The target is a RelE/ParE family toxin, part of a type II toxin-antitoxin system from Carbonactinospora thermoautotrophica, and the binder is a nanobody.

Target sequence: MAYRIIFDPYADAVRKTLPLAAKVALRALLAALARDPTVVGRSVGGNPFHRSASFGKHGLVFYFDDMRQTITIKEIIWAK

Starting nanobody: QVKLQQSGGGLVQPGGSLRLSCAASESNSSIYAVGWYRQAPGNQRELVATIYGHSIIDYADSVKGRFTISRDNAKNTVYLQMNNLEPGDTAVYYCNLKILLPGRDVYDYWGQGTQVTVSS

The predicted pose of the binder on its target:
């Protein structure tokens, strides 16, 4: 069963400003997260609910996994 | 190059409070994390509190409920409010800024350190 992906307003605003290559890479990451987030990403600071994952060459997301099949994207960073 | 200037700290009695500040010389849109570490004599430097990105906060178990990390983005400053201090909190406290670079390398900046001493 696919995971639901939600964006915090801050992350949604950043998503809209990404260059095309970053948006394409992010979409691939989101598809992977929606399929099975347990094989993607890593815990942040030892907290199983706070996670990070990379996308493309320069990108990182921080997200929250509520363990109820919802992923909330909290931060999107694309290093220039 | 970013410079981190720390202030606050000092000597306080058990149960007391202190507020640490760390001001960055410039802003940066690619902040991976900003936070506080501490090091007591004979120990390794340990994480106290960190903000990943702008909103994801994590605390060491030993300080949860007593310490609060916050920041003021207009001032490029991060704070650590330390309440109900215990002798075990005695250490040099360092602020740390981690920047995400192209290629996903992470670069660390460190403040100069400030002594916190909790003693009767």
């Amino acid at each position: 069963m696919a995971y639901r992906i939600i964006f915090d307003p801050y992350a949604d605003a950043v998503r809209k400003t990404l260059p095309l290559a970053a948006k394409v890479a992010l979409r691939a990451l989101l598809a992977a997260l929606a399929r099975d987030p347990t094989v993607v990403g890593r815990s942040v600071g030892g907290n199983p609910f706070h996670r990070s994952a990379s996308f493309g060459k320069h990108g990182l997301v921080f997200y929250f996994d509520d363990m109820r099949q919802t992923i909330t994207i909290k931060e999107i960073i694309w290093a220039k | 190059q970013v410079k981190l200037q720390q202030s606050g700290g000092g000597l306080v009695q058990p149960g007391g409070s202190l507020r640490l500040s760390c001001a960055a010389s410039e802003s940066n849109s690619s902040i991976y994390a900003v936070g506080w570490y501490r090091q007591a004599p004979g120990n390794q430097r340990e994480l106290v509190a960190t903000i990943y990105g702008h909103s994801i906060i994590d605390y060491a178990d030993s300080v949860k409920g007593r310490f609060t990390i916050s920041r003021d983005n207009a001032k490029n400053t991060v704070y650590l409010q330390m309440n109900n201090l215990e002798p075990g909190d005695t250490a040099v406290y360092y602020c740390n800024l981690k920047i995400l670079l192209p290629g996903r390398d992470v670069y660390d900046y460190w403040g100069q350190g400030t002594q916190v001493t909790v003693s009767s």

Every structure and every outcome described here is computed by a structure prediction model; no assay has measured any of it. Residues are numbered sequentially along each chain.

The first round makes one edit in CDR3, R104L, and it brings a predicted gain, so L104 enters the incumbent. In the starting design, the binder's R104 lies against the target's S54, K57 and H58, and its side chain hydrogen-bonds to the backbone of G56 and K57. L104 gives up those hydrogen bonds and rests on H58 and G59 instead, while the binder's L100 picks up a contact with the target's L60. A likely reason is charge: arginine and K57 are both positive, and leucine removes that repulsion.

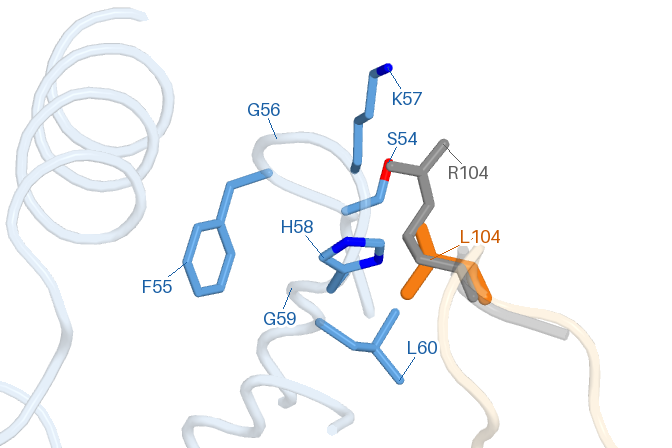
Close-up of R104L with the old side chain in gray, the new one in orange and target residues in blue, including K57, H58 and G59. In every panel, a dashed line is a polar contact in that particular model; the text follows the consensus of the predictions, so the two can differ.

The next round turns to CDR2 with Y52F, and the predicted effect is neutral, so the incumbent keeps Y52. That tyrosine sits on the target's V44 and F62. Phenylalanine stays on both and also touches G45. The two side chains differ only by a hydroxyl, and the aromatic ring probably does most of the work here.

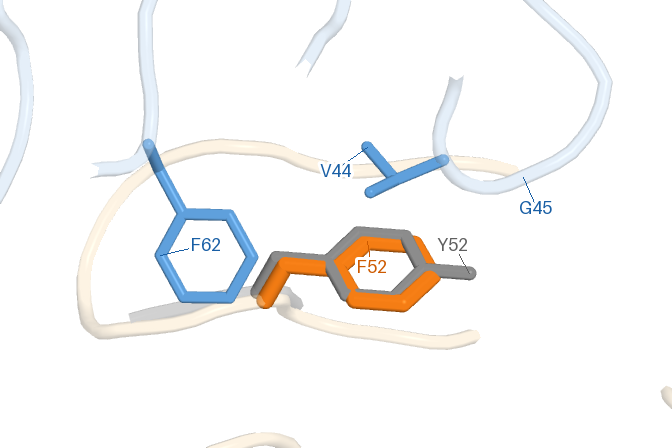
Close-up of Y52F beside the target's V44, G45 and F62.

One position along, the edit is G53Y, and the modelled interface deteriorates badly; G53 stays. In the incumbent this CDR2 glycine makes only slight contact with the target's F62 and E75. With tyrosine there, the model no longer settles on a confident placement of the nanobody. The probable problem is size, since a large ring has to fit where there was no side chain at all.

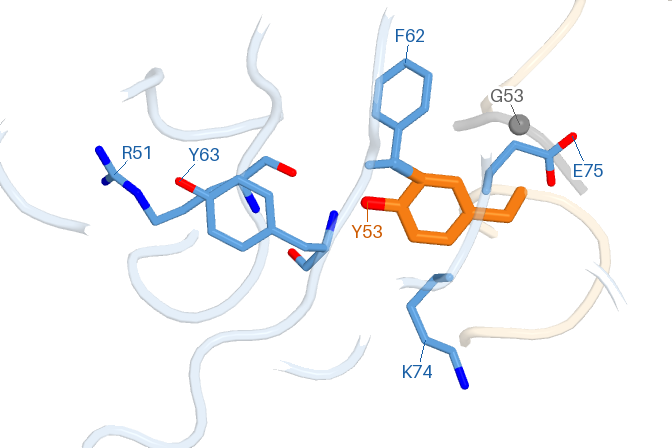
Close-up of G53Y, with the target's F62, K74 and E75 among the residues drawn.

Two CDR2 edits come together in the following round, G53L and I56V. The result is a large predicted loss, and neither is kept. I56 is a real contact residue, lying against the target's H50, F62 and K74, whereas G53 only grazes F62 and E75. With both changed, confidence in the binding arrangement is lost. I56V is a mild trim from one nonpolar side chain to a slightly smaller one, so the bulk added at 53 is the likelier culprit, but this round cannot separate the two.

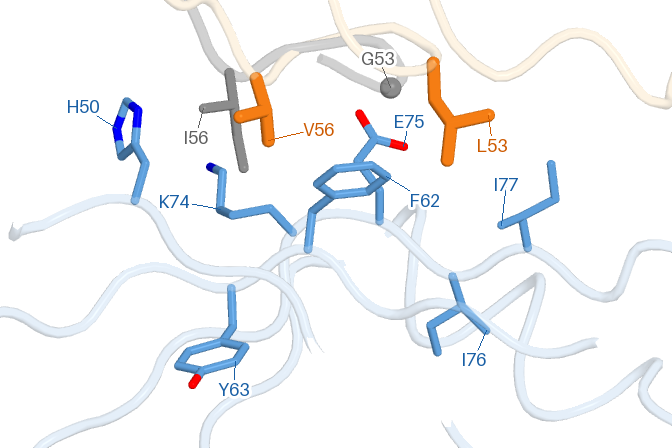
Close-up of G53L and I56V, with the target's H50, F62, K74 and E75 among the residues drawn.

In CDR1, the edit S30N improves the modelled interface, and N30 joins the incumbent. S30 makes only marginal contact with the target's I77, A79 and K80. N30 lies properly against I77 and A79. The binder's P102, in CDR3, loses its contacts with A79 and K80 in the same model, so the gain comes in spite of a local cost. Asparagine's longer side chain probably helps by reaching a surface that serine falls short of.

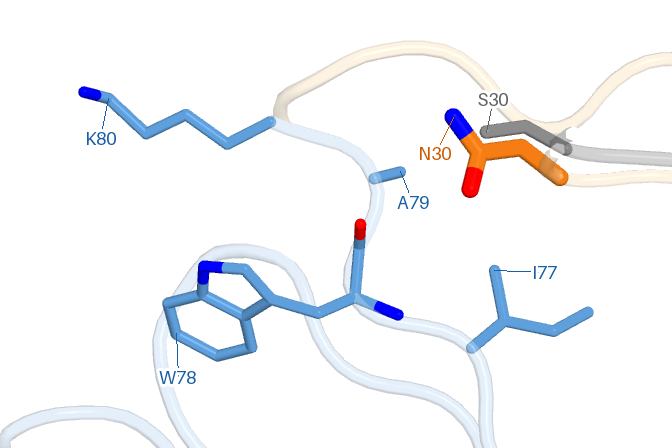
Close-up of S30N beside the target's I77, W78, A79 and K80.

Back at position 52, the edit Y52R carries a heavy predicted penalty, and the incumbent stands. Y52 now rests on the target's V44, G45 and F62, and its side chain hydrogen-bonds to the backbone of G45. R52 still touches V44 and F62 but loses that hydrogen bond, and N30 loses its contact with I77. Elsewhere the binder's D58 gains a hydrogen bond to N47, which does not make up for it. Arginine puts a positive charge against the nonpolar V44 and F62, where an aromatic ring had been, and that is the probable cause.

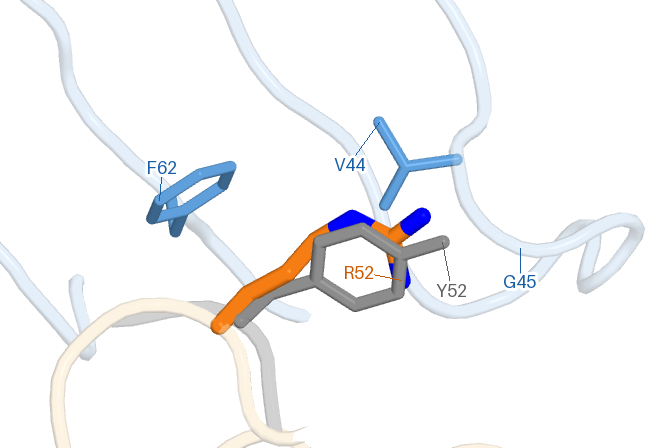
Close-up of Y52R beside the target's V44, G45 and F62.

The next round pairs D58N in CDR2 with L104V in CDR3, and the predicted effect is negative, so both are dropped. D58 lies against the target's G45; N58 instead hydrogen-bonds to H50 and to the backbone of V44. L104 rests on H58 and G59, while V104 touches S54 and H58. The new hydrogen bonds do not rescue the design. Valine is shorter than leucine and may fill its site less well, but the loss of the negative charge at 58 could matter just as much.

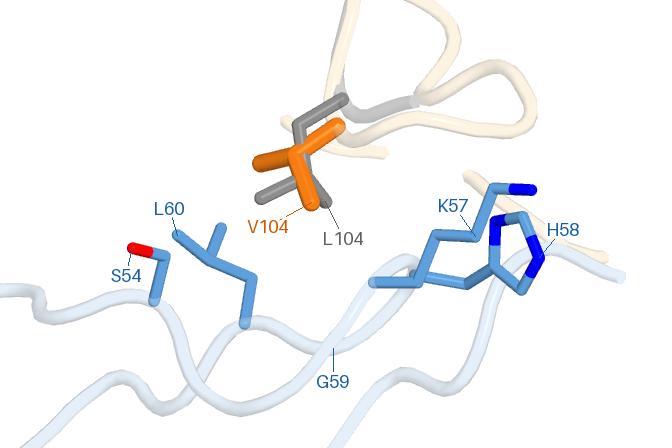
Close-up of L104V, with the target's S54, H58 and G59 among the residues drawn.

Another pair follows, A33S in CDR1 and G103S in CDR3. This one is a predicted gain, and both serines are carried forward. Neither A33 nor S33 has a steady contact with the target. G103 hydrogen-bonds to the target's H58 through its backbone, and S103 does not, but the neighbouring P102 takes over with a backbone hydrogen bond to H58 and also settles against A79. The contacts show a rearranged CDR3 rather than a clear cause, and the gain cannot be assigned to either serine.

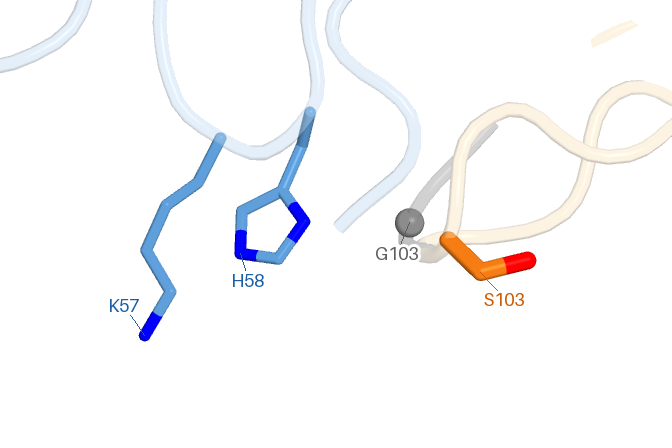
Close-up of G103S beside the target's K57 and H58.

Position 53 comes up again with G53S, and the modelled interface deteriorates sharply; the glycine remains. The incumbent's G53 still does little more than graze F62 and E75, yet serine, one of the smallest side chains available, is enough to cost the model its confident placement. Bulk alone is therefore a poor explanation. The position may not tolerate any side chain, perhaps because the loop relies on glycine's unusual backbone freedom.

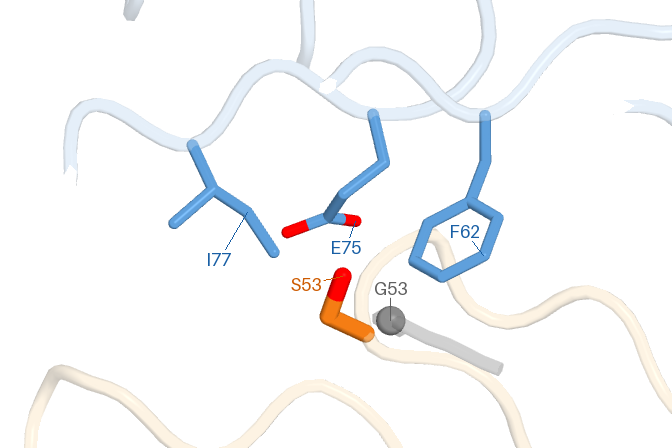
Close-up of G53S, with the variant laid onto the earlier design's pose, beside the target's F62, E75 and I77.

Next door, the edit H54D gives a large predicted loss, and H54 is retained. This CDR2 histidine lies against the target's Y10 and E75 and hydrogen-bonds to both, with a further hydrogen bond from its backbone to E75. Aspartate places a negative charge close to E75, which is also negative. Repulsion between like charges is the natural inference, where histidine had offered a favourable partner.

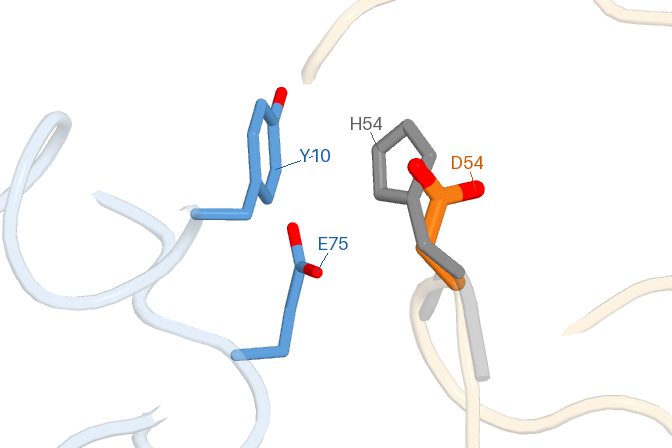
Close-up of H54D beside the target's Y10 and E75.

Two CDR2 edits, Y52I and D58H, are tried together, and the predicted effect is strongly negative; neither survives. I52 keeps Y52's contacts with V44 and F62 but loses the side-chain hydrogen bond to the backbone of G45. D58 hydrogen-bonds to the target's N47 and H50, while H58 lies against both and keeps a hydrogen bond only to H50. Much of the contact persists, so the contacts do not account for so large a loss. Isoleucine lacks an aromatic ring and histidine lacks aspartate's negative charge, and either change may contribute.

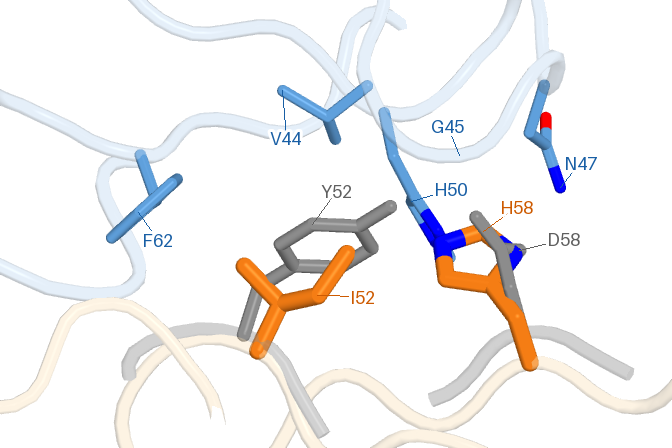
Close-up of Y52I and D58H beside the target's V44, G45, N47, H50 and F62.

The same loop then receives Y52H and S55F, and the modelled interface improves, so the incumbent takes on both. H52 stays on V44 and F62, though without the hydrogen bond to G45. S55 has only a slight contact with the target's K74, whereas F55 lies against Y10, K74 and E75. D58 also gains contacts with G45 and H50, and H54 gives up its contact with Y10. The plainest new feature is the large aromatic surface at 55, which probably helps, but the two edits are never tested apart.

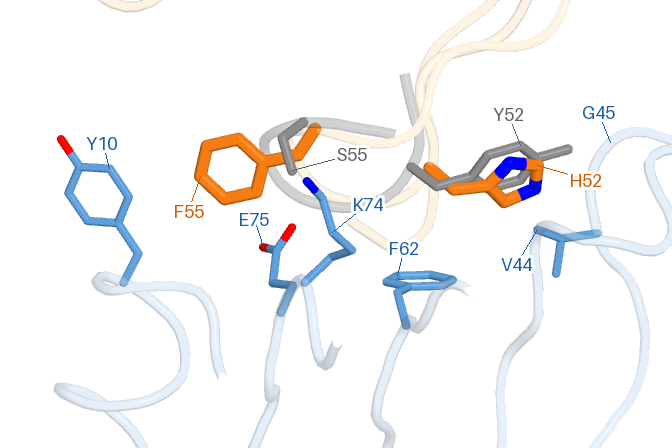
Close-up of Y52H and S55F, with the target's V44, F62, Y10, K74 and E75 among the residues drawn.

G53T and F55Y make up the next round, and the result is a steep predicted loss; the incumbent holds. T53 presses on F62 and E75, which the glycine only grazed. Y55 moves off Y10 and E75 to lie against H50, F62 and K74. Around them, N30 loses I77, H52 loses F62, and H54 loses its backbone hydrogen bond to E75. The added side chain at 53 is a reasonable suspect given the earlier rounds there, but F55Y may share the blame.

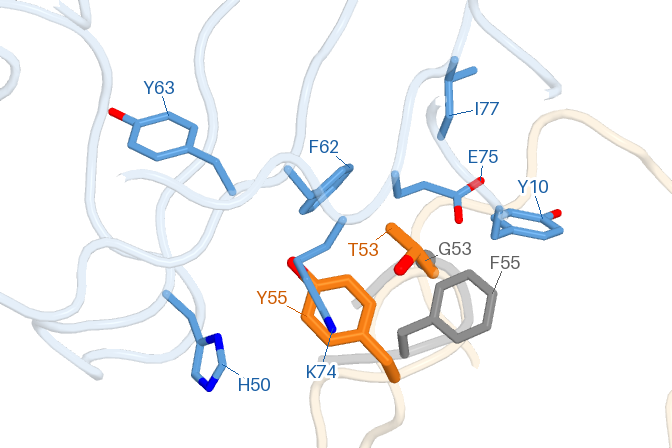
Close-up of G53T and F55Y, with the target's Y10, H50, F62, K74 and E75 among the residues drawn.

A single edit, G53P, is also far worse by prediction, and G53 stays in place. Once more a residue with only faint contact to F62 and E75 is replaced, and once more the model finds no arrangement it trusts. Proline is the most rigid residue and glycine the most flexible, so this fits the idea that the loop needs glycine's freedom.

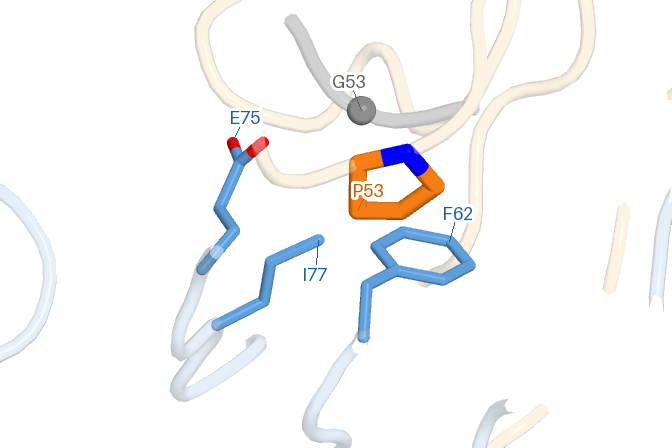
Close-up of G53P, with the variant laid onto the earlier design's pose, beside the target's F62, E75 and I77.

In CDR3, the edit L100F produces a predicted loss, and L100 is kept. Both side chains lie against the target's L60, I77 and A79. With phenylalanine, Y32 gains a hydrogen bond to S52 and P102 gains a contact with K80, but N30 loses I77. Phenylalanine's extra bulk may crowd its neighbours, though the contacts alone do not settle the matter.

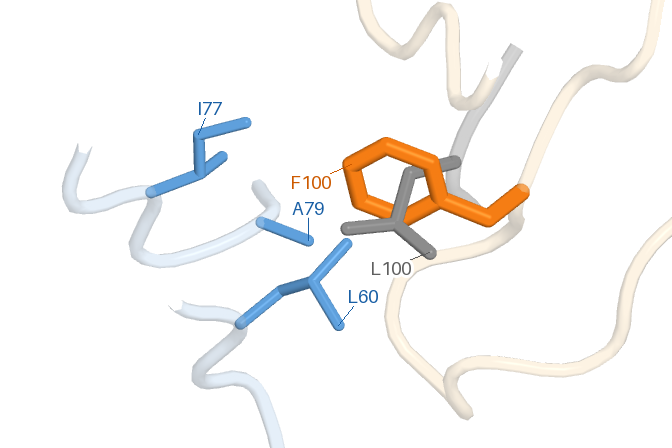
Close-up of L100F beside the target's L60, I77 and A79.

N30S and L104S are made together, and the modelled interface deteriorates severely, so neither is adopted. S30 falls back to a slight touch on I77 and A79. S104 swaps leucine's contacts with H58 and G59 for a side-chain hydrogen bond to the backbone of K57, and L100 loses L60. Two useful contact surfaces shrink at once, which plausibly explains the size of the loss without dividing it between them.

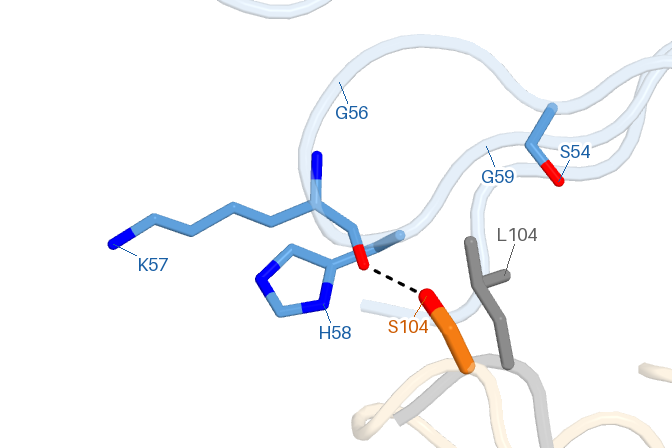
Close-up of L104S, with the target's K57, H58 and G59 among the residues drawn.

The best design is therefore the incumbent that carries S30N, A33S, Y52H, S55F, G103S and L104, and it is predicted to be far better than the starting nanobody.

Final nanobody: QVKLQQSGGGLVQPGGSLRLSCAASESNSNIYSVGWYRQAPGNQRELVATIHGHFIIDYADSVKGRFTISRDNAKNTVYLQMNNLEPGDTAVYYCNLKILLPSLDVYDYWGQGTQVTVSS

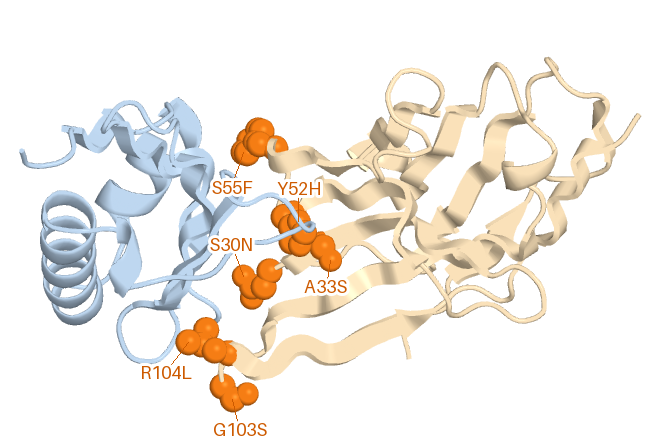
The whole final complex, with the target in pale blue, the binder in pale orange and the side chains that differ from the start as orange spheres.

The predictions favor a binder that covers this toxin's nonpolar patches with well-sized side chains and respects its charges. In CDR1, position 30 wants a side chain long enough to reach I77 and A79, as asparagine does, and Y32 adds an aromatic contact with L60 and F62. In CDR2, position 52 favors a ring over V44 and F62: tyrosine and phenylalanine rank alike, histidine arrives with a gain, and arginine is strongly disfavored. Position 53 should stay glycine, since every replacement tried there goes with a large loss, three of them as single edits. H54 serves E75 well, and an acid there should be avoided. A large aromatic at 55 looks useful against Y10, K74 and E75, though its share of the gain is unproven. I56 covers H50, F62 and K74, and D58 bonds to N47 and H50; replacements at both were tried only alongside other edits, so keeping them is the cautious choice. In CDR3, leucine is the best side chain tried at 100, against L60, I77 and A79, and at 104, against H58 and G59, where it outranks arginine; valine and serine at 104 appear only in losing pairs.